Side-chain swaps in a nanobody designed against LptE

The target is the LPS-assembly lipoprotein LptE from Candidatus Pelagibacterales, or possibly one domain of it: MKNKFFLFFLSLLFLSNCGYKPIYSTKNLNFTIENIEKSNTSLNNKFEKSINSLKNTENDKKINIKIESEKKIKIKSKDSKGNALVFEIEIYLKFTSPNIDNKREKLFLRKITFNNSDDKFKLKQYENELEDILINEIVEDLISYLSSI

The starting nanobody, numbered sequentially along its chain, is: QVQLVESGGGLVQPGGSLRLSCAASGFKLSWFTLGWFRQDPGKEREFVAALKWSDGSTAYADSVKGRFTISRDNAKNTLYLQMNNPKPEDTAVYYCARADTDDPVPSASEYDYWGQGTQVTVSS

The two are predicted to dock like this:
Amino acid sequence: MKNKFFLFFLSLLFLSNCGYKPIYSTKNLNFTIENIEKSNTSLNNKFEKSINSLKNTENDKKINIKIESEKKIKIKSKDSKGNALVFEIEIYLKFTSPNIDNKREKLFLRKITFNNSDDKFKLKQYENELEDILINEIVEDLISYLSSI
Amino acid sequence: QVQLVESGGGLVQPGGSLRLSCAASGFKLSWFTLGWFRQDPGKEREFVAALKWSDGSTAYADSVKGRFTISRDNAKNTLYLQMNNPKPEDTAVYYCARADTDDPVPSASEYDYWGQGTQVTVSS
Repeated sequence: MKNKFFLFFLSLLFLSNCGYKPIYSTKNLNFTIENIEKSNTSLNNKFEKSINSLKNTENDKKINIKIESEKKIKIKSKDSKGNALVFEIEIYLKFTSPNIDNKREKLFLRKITFNNSDDKFKLKQYENELEDILINEIVEDLISYLSSI
Repeated sequence: QVQLVESGGGLVQPGGSLRLSCAASGFKLSWFTLGWFRQDPGKEREFVAALKWSDGSTAYADSVKGRFTISRDNAKNTLYLQMNNPKPEDTAVYYCARADTDDPVPSASEYDYWGQGTQVTVSS
């Protein structure tokens, strides 16, 4: 029954995400991101890809953005022997406008916890899945912010 | 690892002055808002002041406006609280904290990292 219980647990995770309506629809964006300034890191490239999937090319308001990102994984709890039990993944995105006269900046942060596991291959796959979820959530936060200014 | 280390607490007379310091390390200060809180035994932490590191904008609790000044030294990665004209009511443990946001005035629940605290006692 472990496989059925595992599949049920995974279904609950997907249901919690599937039940949320996106804050903004891409067809109603009041701007177009023309250029994304970033360093060439894996995390920045994933952010760029997620942002580009939401581009609306029909809007006359064009903006340029700069992004910086960081991922941290920390131990949230340990067993009595000091072994990690629960990890927390944190993903940061720092947005700045390159316009010096009307500089805008905003930090976006999302976090989620996950259990350690002896299966290090599946643990790494799960970590990557959580990373992608957090990146997409942060991009939605960024788009909401940009729509409000 | 995020570290916030307070210093400069001690005994001060009413009408005098005291400066608290908070050495910060393990994170990009320019990404966050930092603050000072204080706590009496058996009470919840009370907001004192906040500073958005990137632009230096500040906010203060009404009880300390005009008497306390929050500031920073970018070169030393250090946050300060200048306490002028302290009153016996300012006696408390003072905590440095970092918020999970760069909002100029984060809610108290947004502070996720805390120092050990430094005692300030204003003699009566």

Every structure and binding outcome here comes from computation, and none has been measured.

The first design makes the swap Asp102Ile in the binder's CDR3. The aspartate forms a salt bridge with target Lys94, lies against Lys106 and Leu107, and hydrogen-bonds to the Leu107 backbone. The variant is predicted to bind more tightly than the starting nanobody and becomes the incumbent, the best design so far. Ile102 rests against target Glu105 and Lys106, while the salt bridges from binder Asp103 to Lys106 and from binder Asp112 to Lys111 drop out. A gain despite those losses suggests that this spot suits a nonpolar side chain, which can cover the aliphatic stems of glutamate and lysine without the cost of stripping water from a carboxylate.

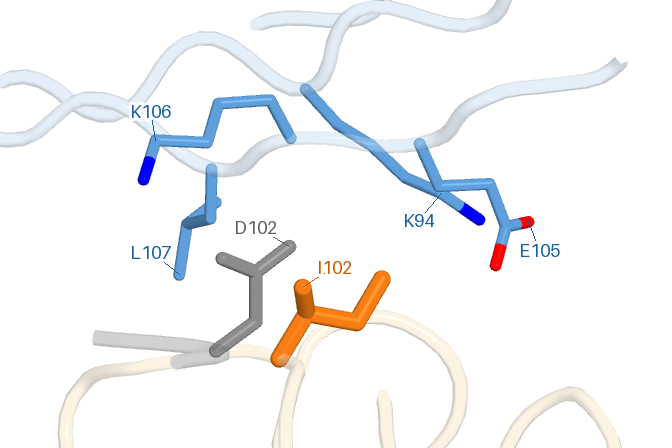
Asp102Ile, with the old side chain in gray, the new one in orange, and target Lys94, Glu105, Lys106 and Leu107 in blue. Dashes in these pictures mark polar contacts in a single prediction; a bond that most other predictions lack is treated as absent in the text.

Next comes Asp100Asn, also in CDR3, where the aspartate sits against target Leu109 and pairs with Lys111. Predicted recognition of the target is poorer than in the incumbent, so the aspartate stays. Asn100 has no salt bridge and only grazes Leu107 and Leu109. In this setting the neutral amide seems to give up both the charge pair and the close fit, with little in return.

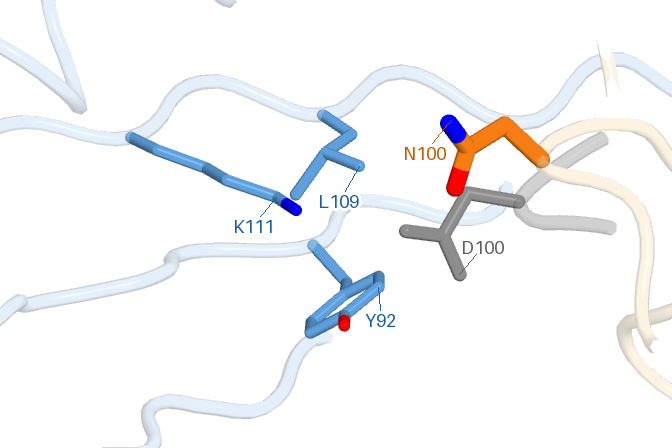
Asp100Asn, shown with target Tyr92, Leu109 and Lys111.

Gly26Thr moves to CDR1, where the glycine makes only glancing contact with target Lys72. The modelled interaction with the target is strengthened, and the swap joins Ile102 in the incumbent. Thr26 itself has no lasting contact with LptE, but its neighbor Phe27 now settles against target Glu70, Lys72 and Tyr92. The benefit is probably indirect: a beta-branched residue allows fewer backbone conformations than glycine, and may hold the loop so that the phenylalanine faces the target.

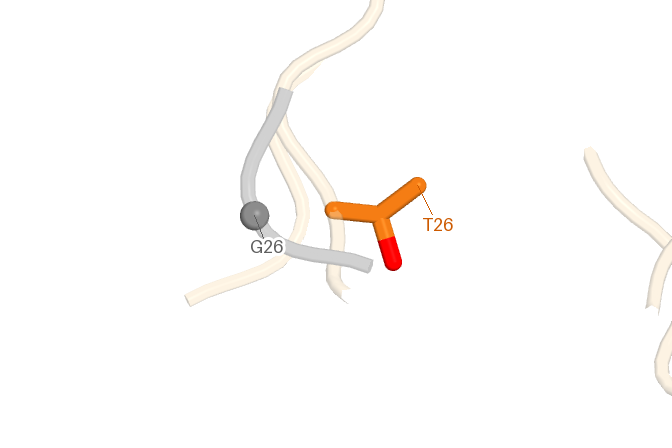
Gly26Thr, with no target residue near enough to be drawn.

Tyr113Met replaces a tyrosine at the end of CDR3 that hydrogen-bonds to target Lys74. The binder is now expected to engage the target much less readily, and the incumbent stands. Met113 finds no stable partner on the target. Methionine is of broadly similar bulk, but it is flexible and has no hydroxyl, so the likely cost is a polar group held at the right distance by a rigid ring.

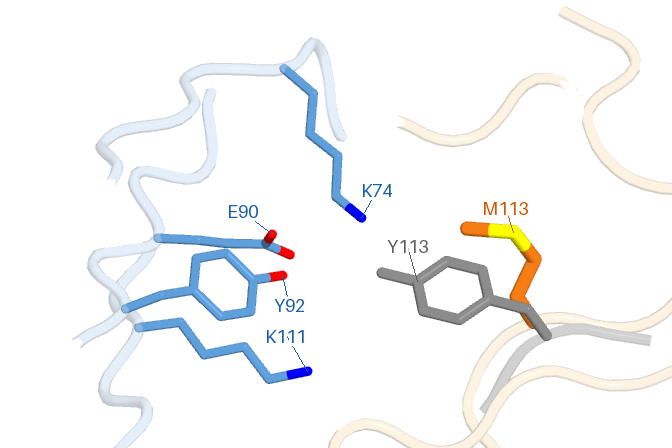
Tyr113Met, shown with target Lys74, Glu90, Tyr92 and Lys111.

Phe27His alters the CDR1 ring that lies across target Glu70, Lys72 and Tyr92. This binder is likely to be far looser than the incumbent and is set aside. His27 just brushes Glu70 and Lys72 and no longer reaches Tyr92, and over in CDR3 the salt bridge between binder Asp100 and target Lys111 is lost too. Imidazole is smaller and more polar than a phenyl ring, and presumably makes a poor cover for a patch built from a tyrosine and the stems of long side chains.

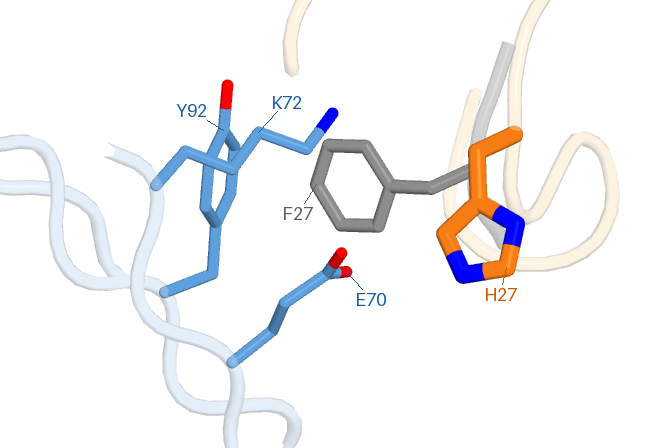
Phe27His, shown with target Glu70, Lys72 and Tyr92.

Phe27Asn puts a small amide in place of that same ring and its contacts with Glu70, Lys72 and Tyr92. Computed recognition of the target is much poorer than in the incumbent, which keeps its phenylalanine. The variant cannot be placed on LptE with confidence, so there are no new contacts to interpret. Together with the histidine, it suggests that position 27 needs a broad hydrophobic surface.

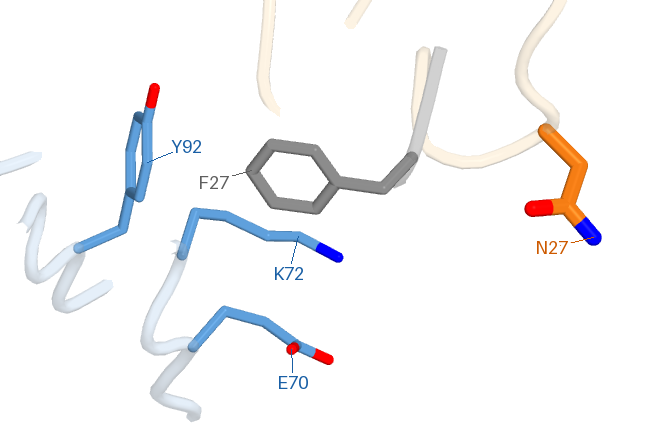
Phe27Asn laid onto the incumbent's pose, with target Glu70, Lys72 and Tyr92.

One residue along, Lys28Pro replaces a binder lysine that leans on target Glu70. The predicted interaction is greatly weakened, and the swap is dropped. Again no reliable arrangement of the complex emerges. Proline removes a long, positive side chain from beside a glutamate, but it also constrains the backbone and eliminates its amide hydrogen right next to Phe27. Either change could be responsible, and this design does not separate them.

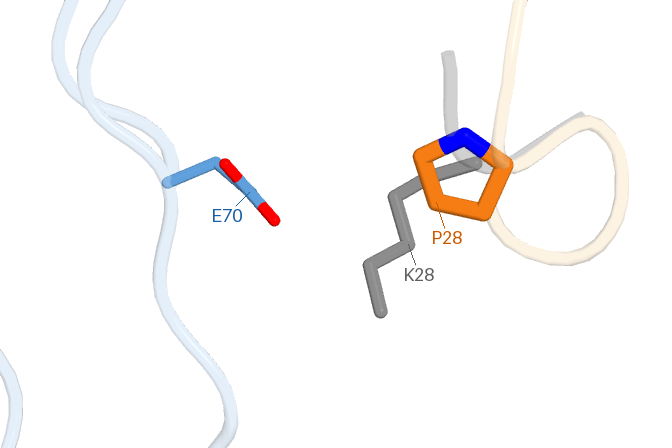
Lys28Pro laid onto the incumbent's pose, with target Glu70.

Phe32His changes another CDR1 aromatic, one that nestles against target Tyr92 and Leu107. The binder is now predicted to bind much less readily, so Phe32 remains. The model gives no trustworthy binding mode for the variant. A tyrosine ring and a leucine offer a largely nonpolar surface, and the polar nitrogens of histidine would plausibly be uncomfortable there.

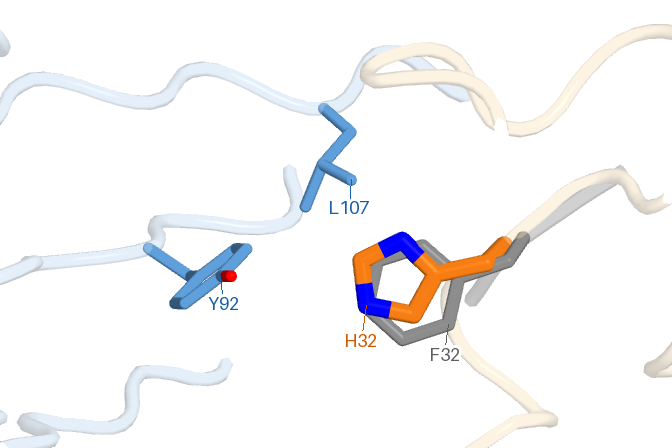
Phe32His, shown with target Tyr92 and Leu107.

Phe32Tyr adds just a hydroxyl to the ring that contacts Tyr92 and Leu107. The result is likely a much looser binder than the incumbent, and it is not kept. Tyr32 still lies against both target residues, so the contacts do not explain the drop. There may be no room or no hydrogen-bond partner for the hydroxyl, but that is conjecture.

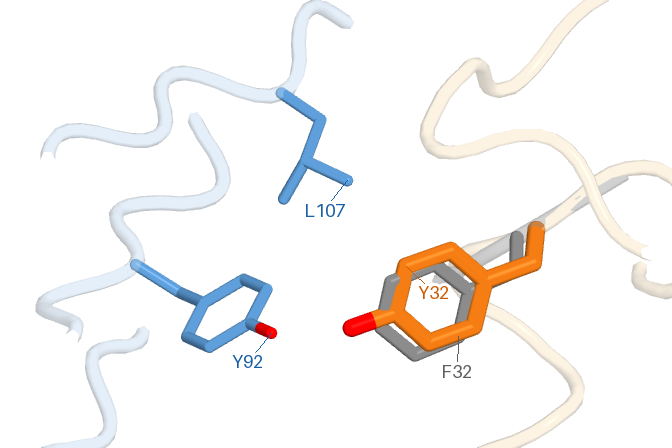
Phe32Tyr, shown with target Tyr92 and Leu107.

Arg98Gln is at the base of CDR3, where the arginine makes only slight contact with target Tyr92. Recognition of the target is predicted to be far poorer than in the incumbent, and the arginine is retained. Gln98 has no persistent target contact, and the salt bridge from binder Asp100 to target Lys111 disappears. So large an effect from so light a contact hints that Arg98 helps organize CDR3, as arginines at this position in antibodies often do.

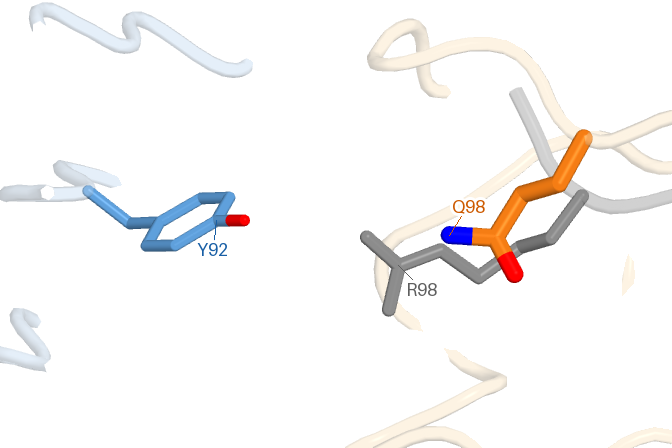
Arg98Gln, shown with target Tyr92.

Arg98Tyr trades the same arginine, at the fringe of target Tyr92, for an aromatic side chain. The computed interaction is severely weakened, leaving the incumbent unchanged. The placement of this variant is too uncertain to read contacts from. Since neither an amide nor a bulky ring stands in for arginine, its combination of reach, positive charge and hydrogen-bond donors is probably what matters.

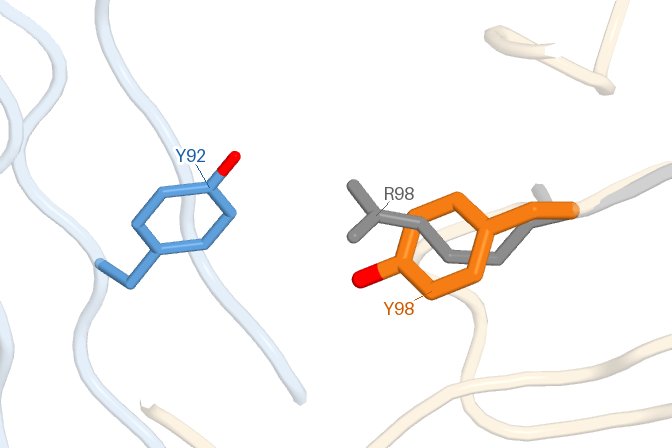
Arg98Tyr laid onto the incumbent's pose, with target Tyr92.

Phe32Ser removes the ring that meets target Tyr92 and Leu107. This binder is expected to bind far less readily than the incumbent and is discarded. No dependable model of the complex results. Serine is small and polar, and would presumably leave that nonpolar patch uncovered. All the replacements so far at position 32 add polarity, and all fare badly in the predictions, whatever their size.

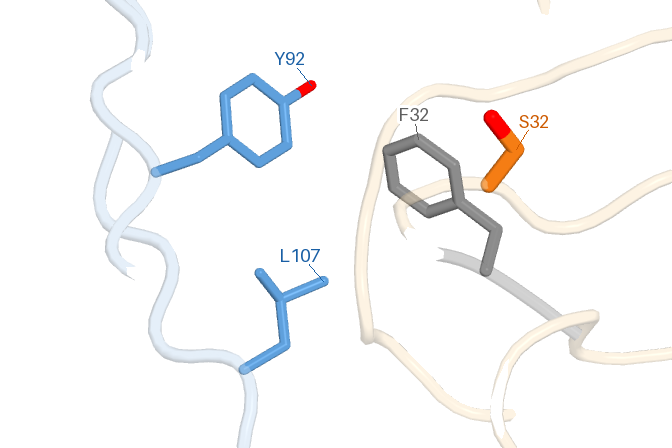
Phe32Ser, shown with target Tyr92 and Leu107.

Asp100Asn now returns, on an incumbent that carries Thr26 as well as Ile102. As before, the aspartate rests on target Leu109 and forms a salt bridge with Lys111. The binder is likely tighter than the incumbent, and takes its place. Asn100 gives up the salt bridge but this time stays snug against Leu109, where a neutral amide may be easier to bury than a carboxylate. The only sequence difference from the earlier Asp100Asn design is Gly26Thr, so perhaps the altered seating of CDR1 lets CDR3 keep its fit without the charge pair. The value of this swap appears to depend on its background.

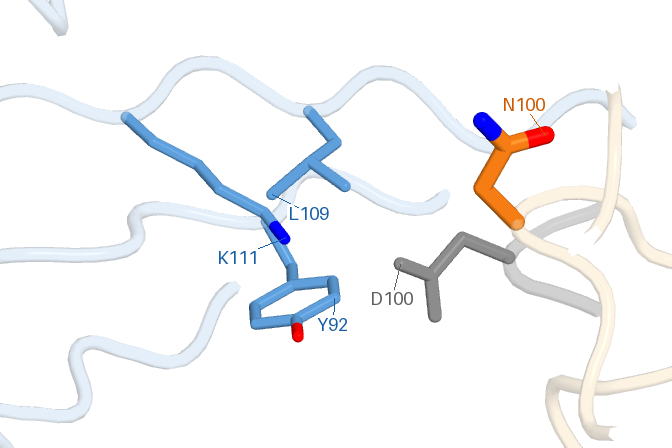
Asp100Asn in the Thr26 background, shown with target Tyr92, Leu109 and Lys111.

Phe32Tyr is also repeated, now with Asn100 present and the phenylalanine still against target Tyr92 and Leu107. Modelled recognition is much poorer than in the incumbent, which again keeps Phe32. Tyr32 holds on to Leu107 but loses Tyr92, and binder Lys28 comes away from target Glu70. The hydroxyl may be nudging CDR1 out of place here, and it is poorly tolerated in both backgrounds.

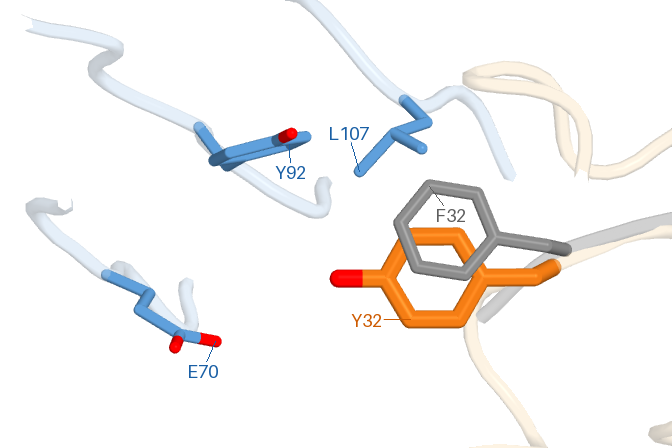
Phe32Tyr in the Asn100 background, shown with target Glu70, Tyr92 and Leu107.

Asp112Arg reverses the charge of a CDR3 residue that, in the current incumbent, again forms a salt bridge with target Lys111. The interaction is predicted to be greatly weakened, and the swap is not carried forward. Arg112 does make salt bridges with target Glu88 and Glu90, and it lies along Lys111, but its positive charge ends up close to both Lys74 and Lys111. The hydrogen bonds from binder Arg98 to Tyr92 and from binder Tyr113 to Lys74 are lost as well. Repulsion and the disturbance of these neighbors likely outweigh the new ion pairs.

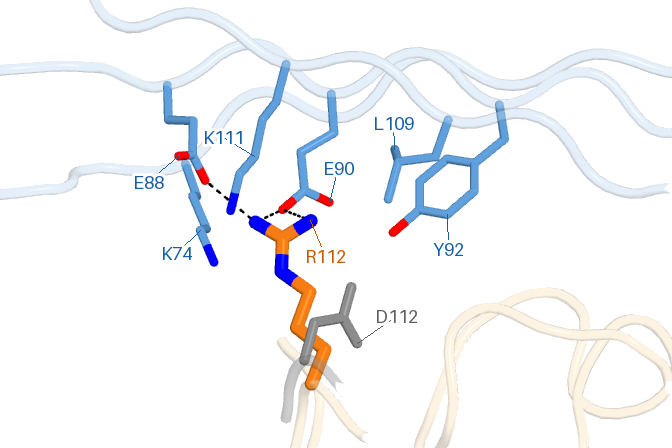
Asp112Arg, shown with target Lys74, Glu88, Glu90, Tyr92, Leu109 and Lys111.

The best design overall is Gly26Thr/Asp100Asn/Asp102Ile, which has a confidently modelled interface and is predicted to bind far better than the starting nanobody. Its sequence is: QVQLVESGGGLVQPGGSLRLSCAASTFKLSWFTLGWFRQDPGKEREFVAALKWSDGSTAYADSVKGRFTISRDNAKNTLYLQMNNPKPEDTAVYYCARANTIDPVPSASEYDYWGQGTQVTVSS

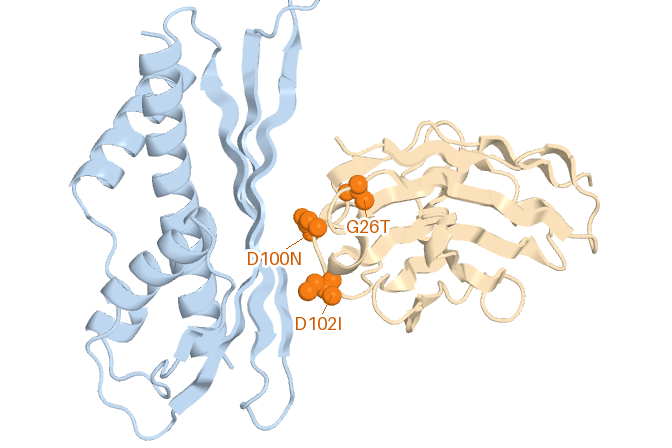
The whole final complex, with the target in pale blue, the binder in pale orange, and the side chains that differ from the start as orange spheres.

On this face of LptE, a set of strands where Tyr92, Leu107 and Leu109 lie among lysines and glutamates, the predictions favor hydrophobic cover with a few well-placed polar contacts. In CDR1 they favor phenylalanine at 27, over target Glu70, Lys72 and Tyr92, and at 32, over Tyr92 and Leu107. Threonine at 26 seems to support the loop, and Lys28 lies beside target Glu70. Binder Trp31 spans target Glu68, Ser69, Glu70, Tyr92, Lys94 and Leu107, and Lys52 in CDR2 pairs with Glu105, though neither is tested by a swap.

In CDR3 the predictions favor a nonpolar isoleucine at 102, which in the final model contacts target Lys94, Glu105, Lys106 and Leu107. They favor a neutral asparagine at 100 against Leu109, but only in the background with Thr26. The polar residues to keep are Arg98, hydrogen-bonded to target Tyr92, Asp112, paired with Lys111, and Tyr113, hydrogen-bonded to Lys74 and Glu90. They disfavor smaller or more polar residues at 27 and 32, including even tyrosine at 32, along with proline at 28, glutamine or tyrosine at 98, arginine at 112 and methionine at 113. Salt bridges alone are a poor guide to predicted affinity here, since two of the retained swaps remove one and the arginine that makes new ones does much worse.